Q: What is the target, and where does the binder sit?

A: It is repeat 2 of Stf, the side tail fibre of bacteriophage lambda. A 67-residue helical minibinder lies across several of its strands, a short helix and nearby loops. All structures and binding effects here are computed, not measured.

Q: Here is the target: MTTYYVNELSGLYSLPVVKPSATTGVGGRLRRYSGSITLNTQTTADTIVVAQIPAGADFAFGVITSSVSLGTSTVAIGYAGATGAYRAAATFTATDTPTPFGVTAAVKAAPLLTEQQVFITIGVASLPASGTLVVDLYFANV

And the starting binder, our first reference: GDDDDDEGSADNEKFSRNADLFREFVRENFGAKKVKPMVAELIKNMGDSAADRRRFARILKRKIKAQ

Backbone model:
């Protein structure tokens, strides 16, 4: 079991094609928490930490983008006790195509009571040996 | 007649805010042409409750028509 951290948490680079621009112009009402990870055959026993989200943040939606198909692997995005809280475990095969996500329970949920570490959980198969995966989480009220 | 957007539900208020934020986010970051396809993709990926997905889709349709 290995805990991986996105490039933004370890001083890194991001995908040139797939990253949305910075905080939107919606009156500054959205905060973006972005993490990119270099794919390197991470296994279903590994964890990929994406972001630390402060207390009071109120989930809006996310965007997932990958430079390669993730094949038969599933990725879930969430936190301890609810690993699919933001994205239910599902495959992701689109390439270079920013794809929105956000389960309705997360959209309806109250703002976070405590800081949360958000991470990717891998299922079914290991991630590909190369490529870059980017996860953007957008929260209101921060 | 019937206005489903304003049945006094806190869930409706969150969905309505989210619909506005997502549409403006897409317009600003990807362009107006991407709004319809990205909204459709978001709705597809909200699949944890069919009722809530339909509610969100209905709210978005009304907002698009109001523009």
């Amino acid at each position: 079991m290995t805990t991986y951290y996105v490039n933004e948490l370890s001083g890194l680079y991001s995908l040139p094609v797939v990253k949305p621009s910075a905080t939107t112009g919606v009156g500054g009402r959205l905060r973006r928490y972005s993490g990119s990870i270099t794919l390197n055959t991470q296994t279903t026993a590994d964890t990929i930490v994406v972001a630390q989200i402060p207390a009071g943040a109120d989930f809006a939606f996310g965007v997932i983008t990958s430079s390669v198909s993730l094949g038969t692997s599933t990725v879930a995005i969430g936190y301890a006790g609810a690993t699919g809280a933001y994205r239910a475990a599902a495959t992701f095969t689109a390439t270079d195509t920013p794809t929105p996500f956000g389960v309705t329970a997360a959209v309806k949920a109250a703002p976070l009571l405590t800081e949360q570490q958000v991470f990717i959980t891998i299922g079914v198969a290991s991630l590909p040996a190369s490529g870059t995966l980017v996860v953007d989480l957008y929260f209101a009220n921060v | 007649g019937d206005d489903d957007d304003d049945e006094g539900s806190a869930d409706n208020e969150k969905f309505s805010r989210n619909a506005d934020l997502f549409r403006e986010f897409v317009r600003e970051n990807f362009g107006a042409k991407k709004v319809k396809p990205m909204v459709a993709e978001l709705i597809k990926n909200m699949g944890d409750s069919a009722a809530d997905r339909r509610r969100f889709a209905r709210i978005l349709k009304r907002k698009i028509k109001a523009q």

What happens when the binder takes two swaps, Arg17Gln and Phe30Gln?

A: The pair is predicted to diminish binding greatly. In helix 1, Arg17 forms a salt bridge with target Asp58, and Phe30 rests on target Pro98. Glutamine supplies neither charge nor ring, but the candidate cannot be placed reliably, and either swap could be responsible.

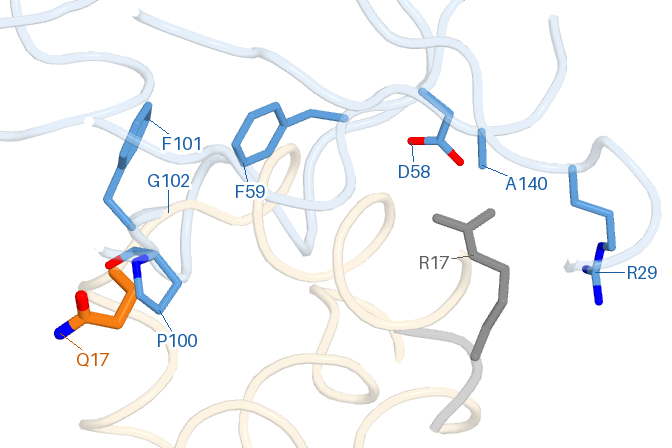
Arg17Gln overlaid on the reference pose near Asp58 and Ala140, with the old side chain gray, the new one orange and target residues blue. The close-ups each come from a single predicted structure, whose polar contacts are dashed; the text follows the consensus of the predictions, so the two can differ.

Q: What about Phe15Met, also in helix 1?

A: It is predicted to diminish binding sharply. Phe15 lies against target Val107 and Lys108, whereas methionine keeps only Val107. Binder Asn18 also loses its hydrogen bond to the backbone of target Ala60. A broad ring probably covers this surface better than a flexible chain.

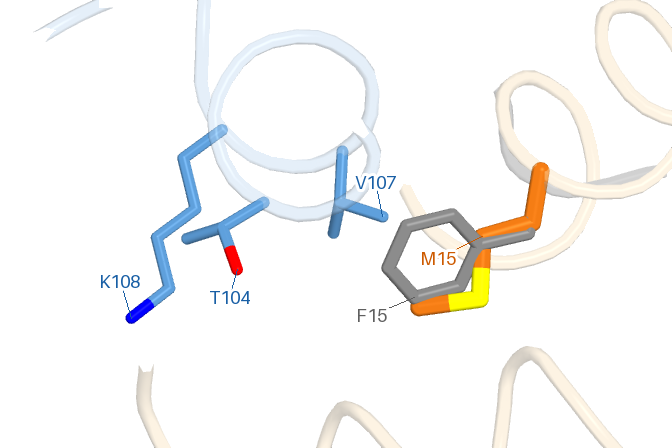
Phe15Met beside target Thr104, Val107 and Lys108.

Q: And Asn45Tyr, in helix 2?

A: This too is predicted to diminish binding greatly. Asn45 hydrogen-bonds to the backbone of target Pro100 and touches Phe101. Tyrosine keeps Phe101 and hydrogen-bonds to target Arg87, while binder Met38 gains Pro100. However, the bonds to the Pro100 and Ala60 backbones vanish, apparently outweighing those gains.

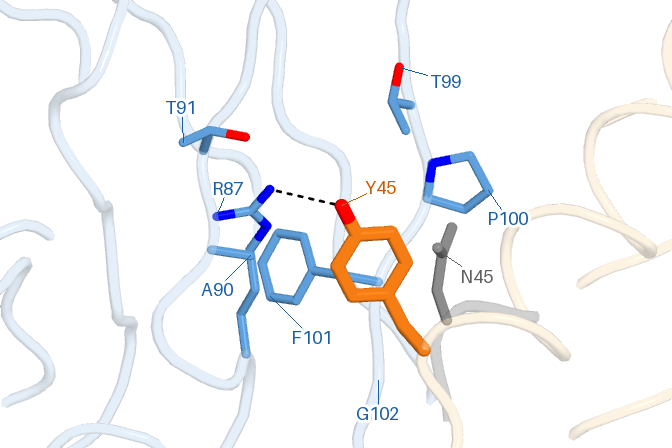
Asn45Tyr with target Arg87, Pro100 and Phe101.

Q: How does Asn45Ile compare?

A: It is predicted to diminish binding severely, and its position on the target is uncertain. Isoleucine's side chain cannot hydrogen-bond to target Pro100. Both replacements thus point to a need for asparagine's small amide.

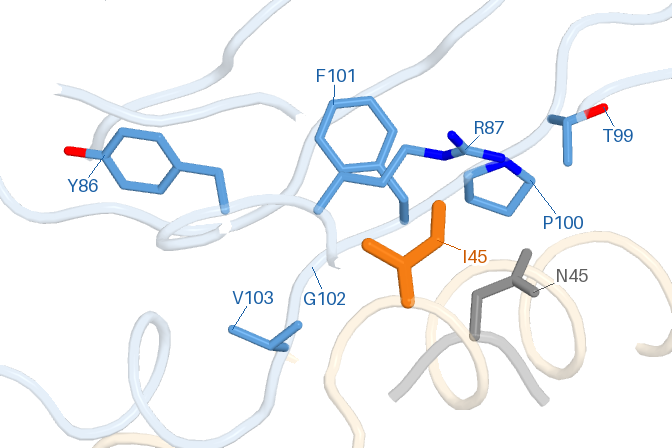
Asn45Ile overlaid on the reference pose near target Pro100 and Phe101.

Q: Suppose Phe15Tyr comes with Arg17Tyr?

A: Together they are predicted to diminish binding substantially, leaving no dependable model of the complex. One adds a hydroxyl near target Val107 and Lys108; the other removes the charge facing target Asp58. Their effects cannot be separated.

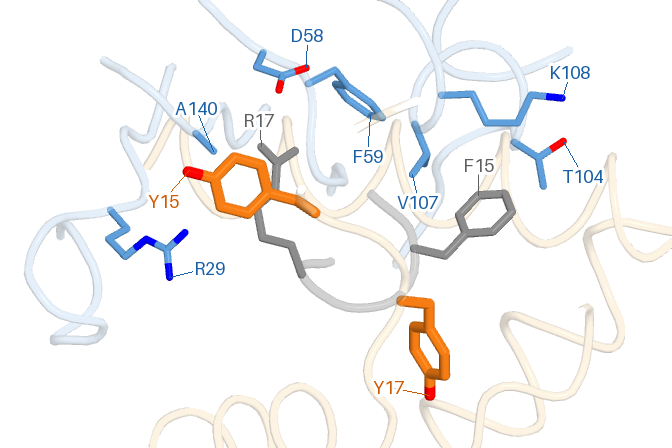
Phe15Tyr and Arg17Tyr overlaid on the reference pose near target Asp58, Val107 and Lys108.

Q: What does Phe25Lys do?

A: It is predicted to diminish binding greatly. Phe25, in helix 1, nestles among target Phe61, Val63 and Tyr138. The candidate has no trustworthy placement, plausibly because burying a charge in that hydrophobic patch is costly.

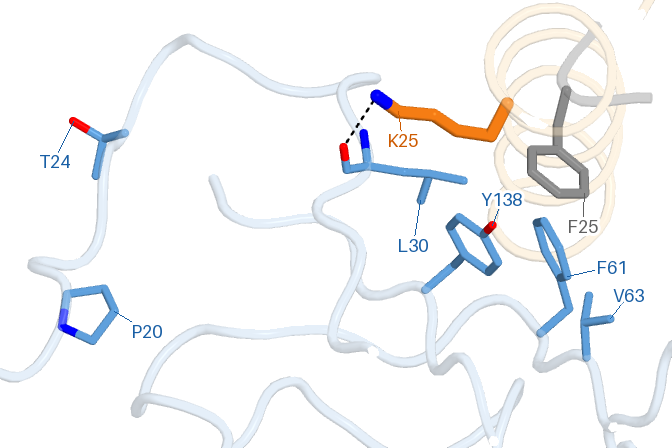
Phe25Lys with target Phe61, Val63 and Tyr138.

Q: And Glu24Asp with Leu42Pro?

A: The combination is predicted to diminish binding steeply, with no clear bound arrangement. Glu24 in helix 1 touches target Val26, and Leu42 in helix 2 covers target Pro100 and Phe101. Helix-breaking proline is the likelier cause, though it is not isolated.

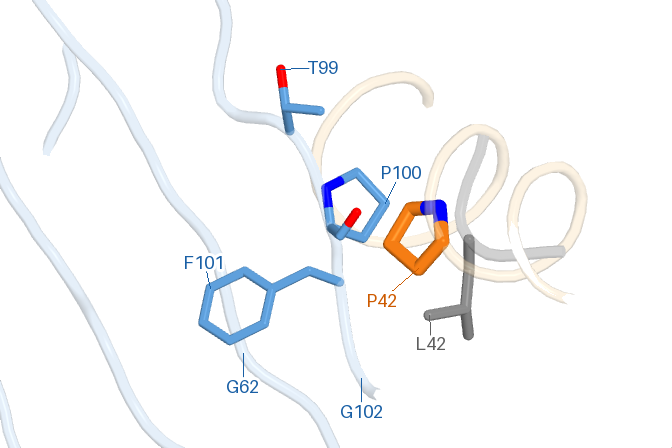
Leu42Pro overlaid on the reference pose near target Pro100 and Phe101.

Q: What about Asn18Ser, in helix 1?

A: It is predicted to boost binding and becomes the reference. Serine gives up asparagine's contact with target Val107 but preserves the hydrogen bond to the Ala60 backbone. Binder Arg17 now reaches target Ala140, and binder Met46 meets target Gly102 and Val103. The smaller side chain may let the surfaces settle closer.

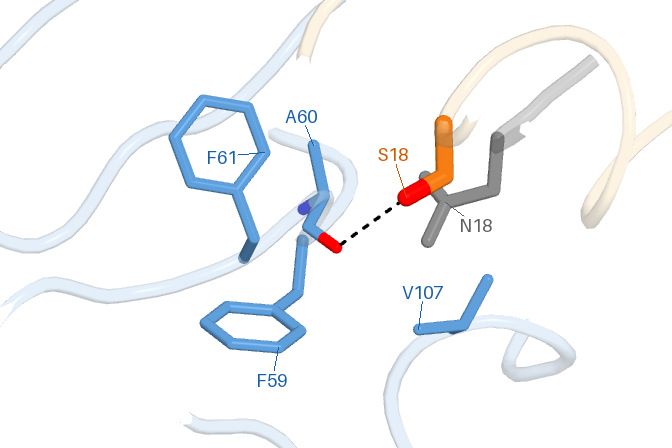
Asn18Ser beside target Ala60 and Val107.

Q: How does Leu42Trp fare?

A: It is predicted to diminish binding greatly. Tryptophan retains target Pro100 and Phe101 and adds Phe61 and Val107. Yet binder Met46 loses Gly102 and Val103, and binder Gly47 loses its backbone hydrogen bond with Gly102. The bulky ring seems to pry that binder loop away.

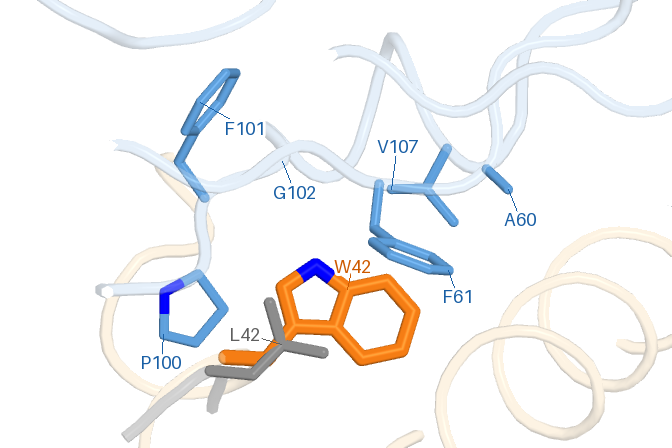
Leu42Trp among target Phe61, Pro100, Phe101 and Val107.

Q: And Lys14Arg with Arg23Ile, both in helix 1?

A: They are predicted to boost binding, so both join the reference. Lys14 has a salt bridge with target Asp58 and a hydrogen bond to the Ala109 backbone. In this candidate, arginine instead bonds to the Lys108 backbone and lies along Lys108 and Ala109. Position 23 makes no lasting target contact either way, but neither swap can take sole credit.

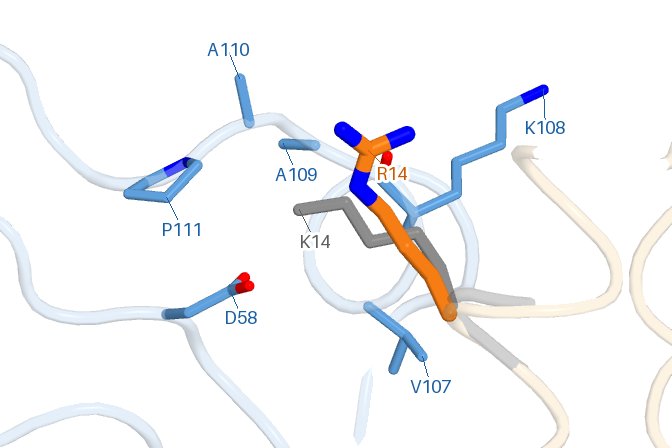
Lys14Arg near target Asp58, Lys108 and Ala109.

Q: What happens with Phe25Trp?

A: It is predicted to leave binding about the same, so Phe25 stays. Tryptophan keeps target Phe61, Val63 and Tyr138, adds Leu30 and hydrogen-bonds to Tyr138. The patch appears roomy, but the extra contacts bring no evident benefit.

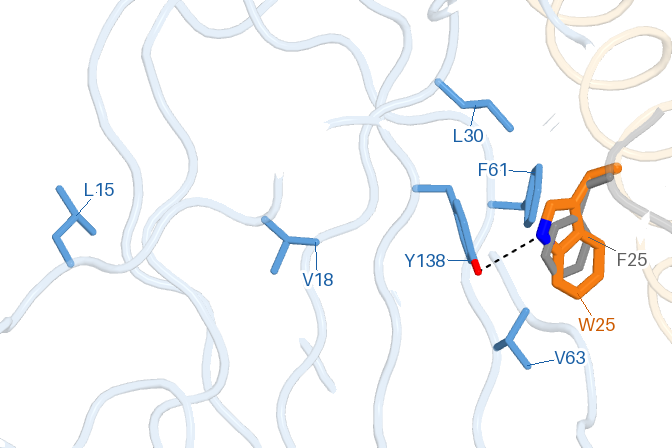
Phe25Trp among target Leu30, Phe61, Val63 and Tyr138.

Q: And Asp48Met, in the loop after helix 2?

A: That swap is predicted to diminish binding sharply. Asp48 sits against target Val103, whereas methionine merely grazes Thr104, and binder Asp52 loses close contact with target Lys108. A short, negative side chain probably suits the start of the target's helix, where backbone NH groups are exposed.

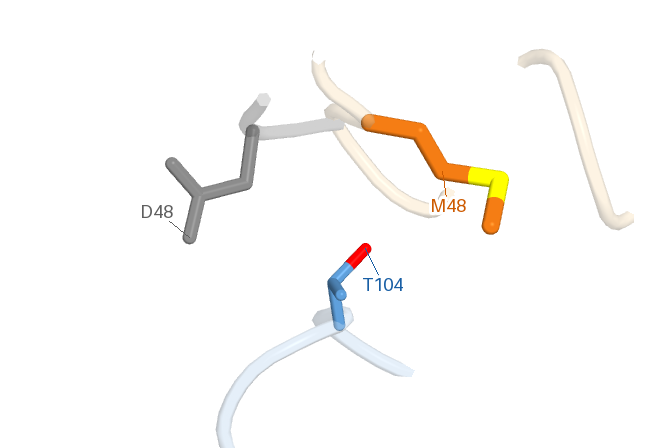
Asp48Met near target Thr104, with the reference binder overlaid on the candidate's pose.

Q: What about Leu42Gly?

A: It is predicted to diminish binding greatly, and no convincing placement emerges. Glycine removes the side chain covering target Pro100 and Phe101 and may loosen helix 2. Given the tryptophan result, this position seems to need a medium-sized hydrophobic residue.

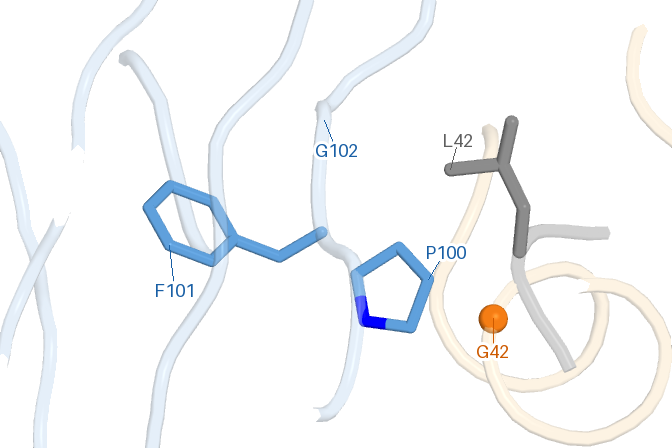
Leu42Gly beside target Pro100 and Phe101.

Q: And Phe25Leu?

A: Predicted binding is essentially unchanged, and the reference stands. Leucine keeps target Phe61 and Tyr138, trading Val63 for Val18. Alongside tryptophan and lysine, this suggests that hydrophobicity matters more here than an aromatic ring.

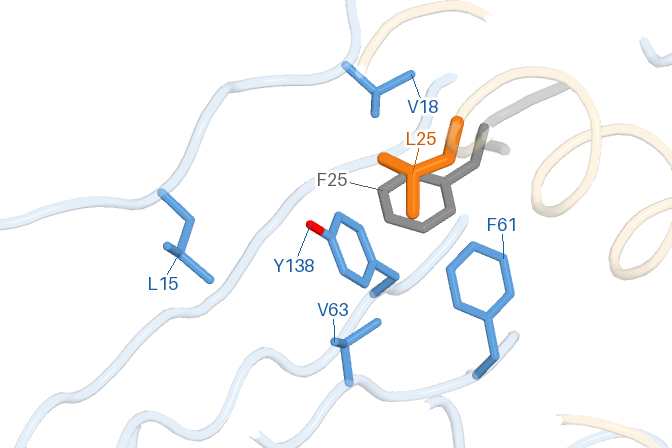
Phe25Leu with target Val18, Phe61, Val63 and Tyr138.

Q: What does Val39Ala do in helix 2?

A: It is predicted to boost binding and is carried forward. Neither residue touches the target consistently, so contacts do not explain the gain. Alanine's stronger preference for helices might help.

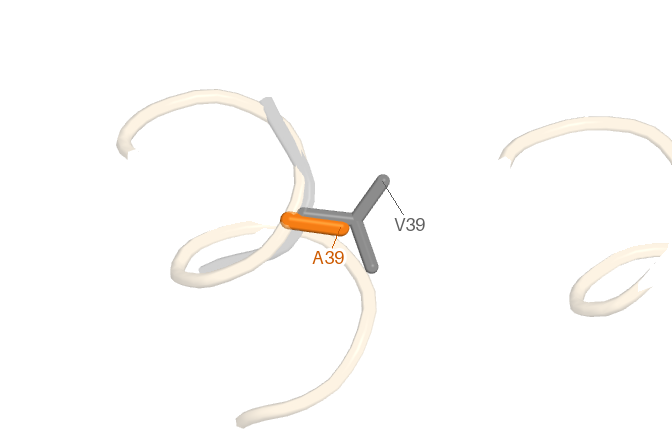
Val39Ala, with no target residue close enough to be drawn.

Q: How about Asp11Gln, in helix 1?

A: It is predicted to make little difference to binding, so Asp11 remains. Glutamine still touches target Lys108 but loses the salt bridge, while binder Leu21 gains target Val26. That bridge appears dispensable.

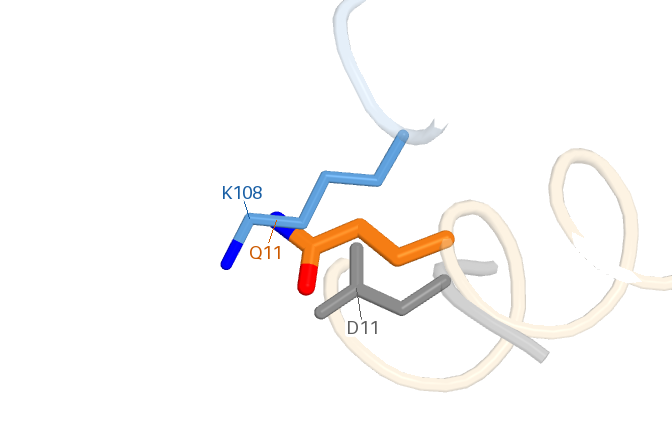
Asp11Gln beside target Lys108.

Q: And Met38Trp with Phe56Tyr?

A: These are predicted to diminish binding heavily, with no reliable bound structure. Met38 in helix 2 only brushes target Pro98 and Pro100, as Phe56 in helix 3 does target Thr104. Added bulk or polarity might disturb the binder's own core, but such light contacts cannot settle the cause.

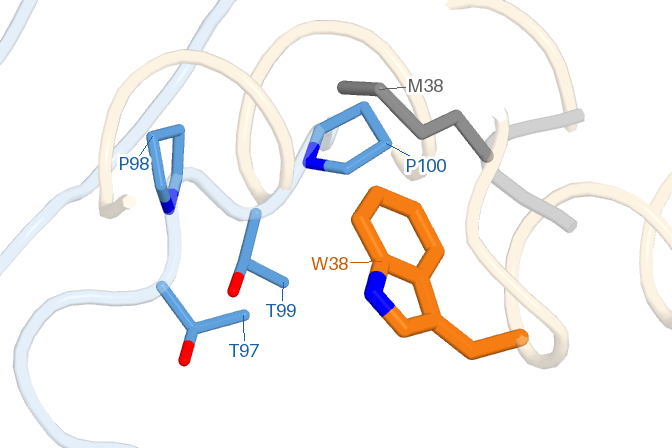
Met38Trp overlaid on the reference pose near target Pro98 and Pro100.

Q: What about Glu24Asp with Glu28Met, in helix 1?

A: Binding is predicted to hold roughly steady, and neither is kept. Asp24 exchanges glutamate's contact with target Val26 for glancing ones with Pro20, Ser21 and Thr24. Met28 skims target Lys19, where Glu28 has no stable partner. This tolerance strengthens the suspicion that proline caused the earlier predicted loss with Glu24Asp.

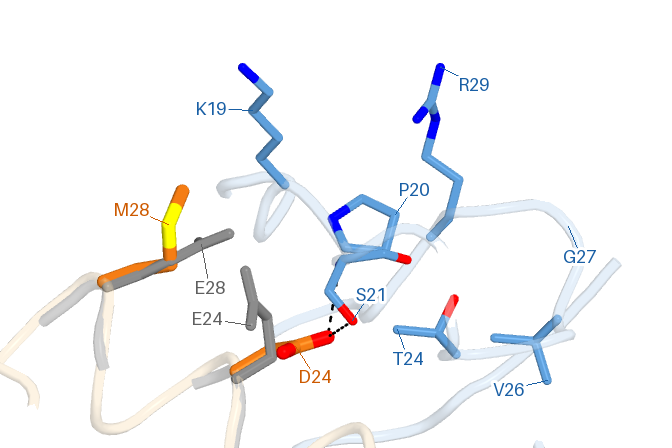
Glu24Asp and Glu28Met near target Lys19, Pro20, Ser21, Thr24 and Val26.

Q: Which design is best overall?

A: The one carrying Lys14Arg, Asn18Ser, Arg23Ile and Val39Ala. It is predicted to bind far better than the start, with a confidently modelled interface in which Arg14 does bridge to target Asp58.

Its sequence is: GDDDDDEGSADNERFSRSADLFIEFVRENFGAKKVKPMAAELIKNMGDSAADRRRFARILKRKIKAQ

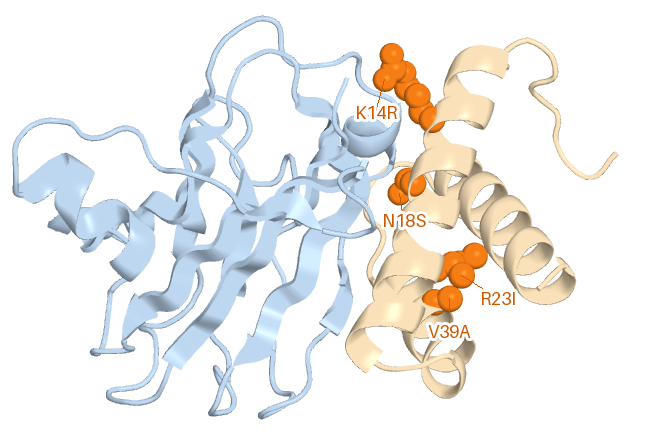
The final complex, with the target pale blue, the binder pale orange and side chains that differ from the start as orange spheres.

Q: So what does this target want from a binder?

A: The predictions favor hydrophobic cover: binder Phe15 on target Val107 and Lys108, Leu42 on Pro100 and Phe101, and phenylalanine, leucine or tryptophan at binder position 25 against Phe61 and Tyr138. They also favor small polar side chains that bond to the target's backbone: Ser18 to Ala60, Asn45 to Pro100 and Asp48 to Ala105. The best model places binder Arg14 and Arg17 by target Asp58, though neither is tested alone, and benefits from alanine at 39, away from the interface.

Binder positions 11, 24 and 28 appear more forgiving. The predictions argue against lysine at 25, methionine at 15 or 48, tyrosine or isoleucine at 45, and very large or very small residues at 42. Extra contacts do not appear to compensate for lost hydrogen bonds to the target's backbone.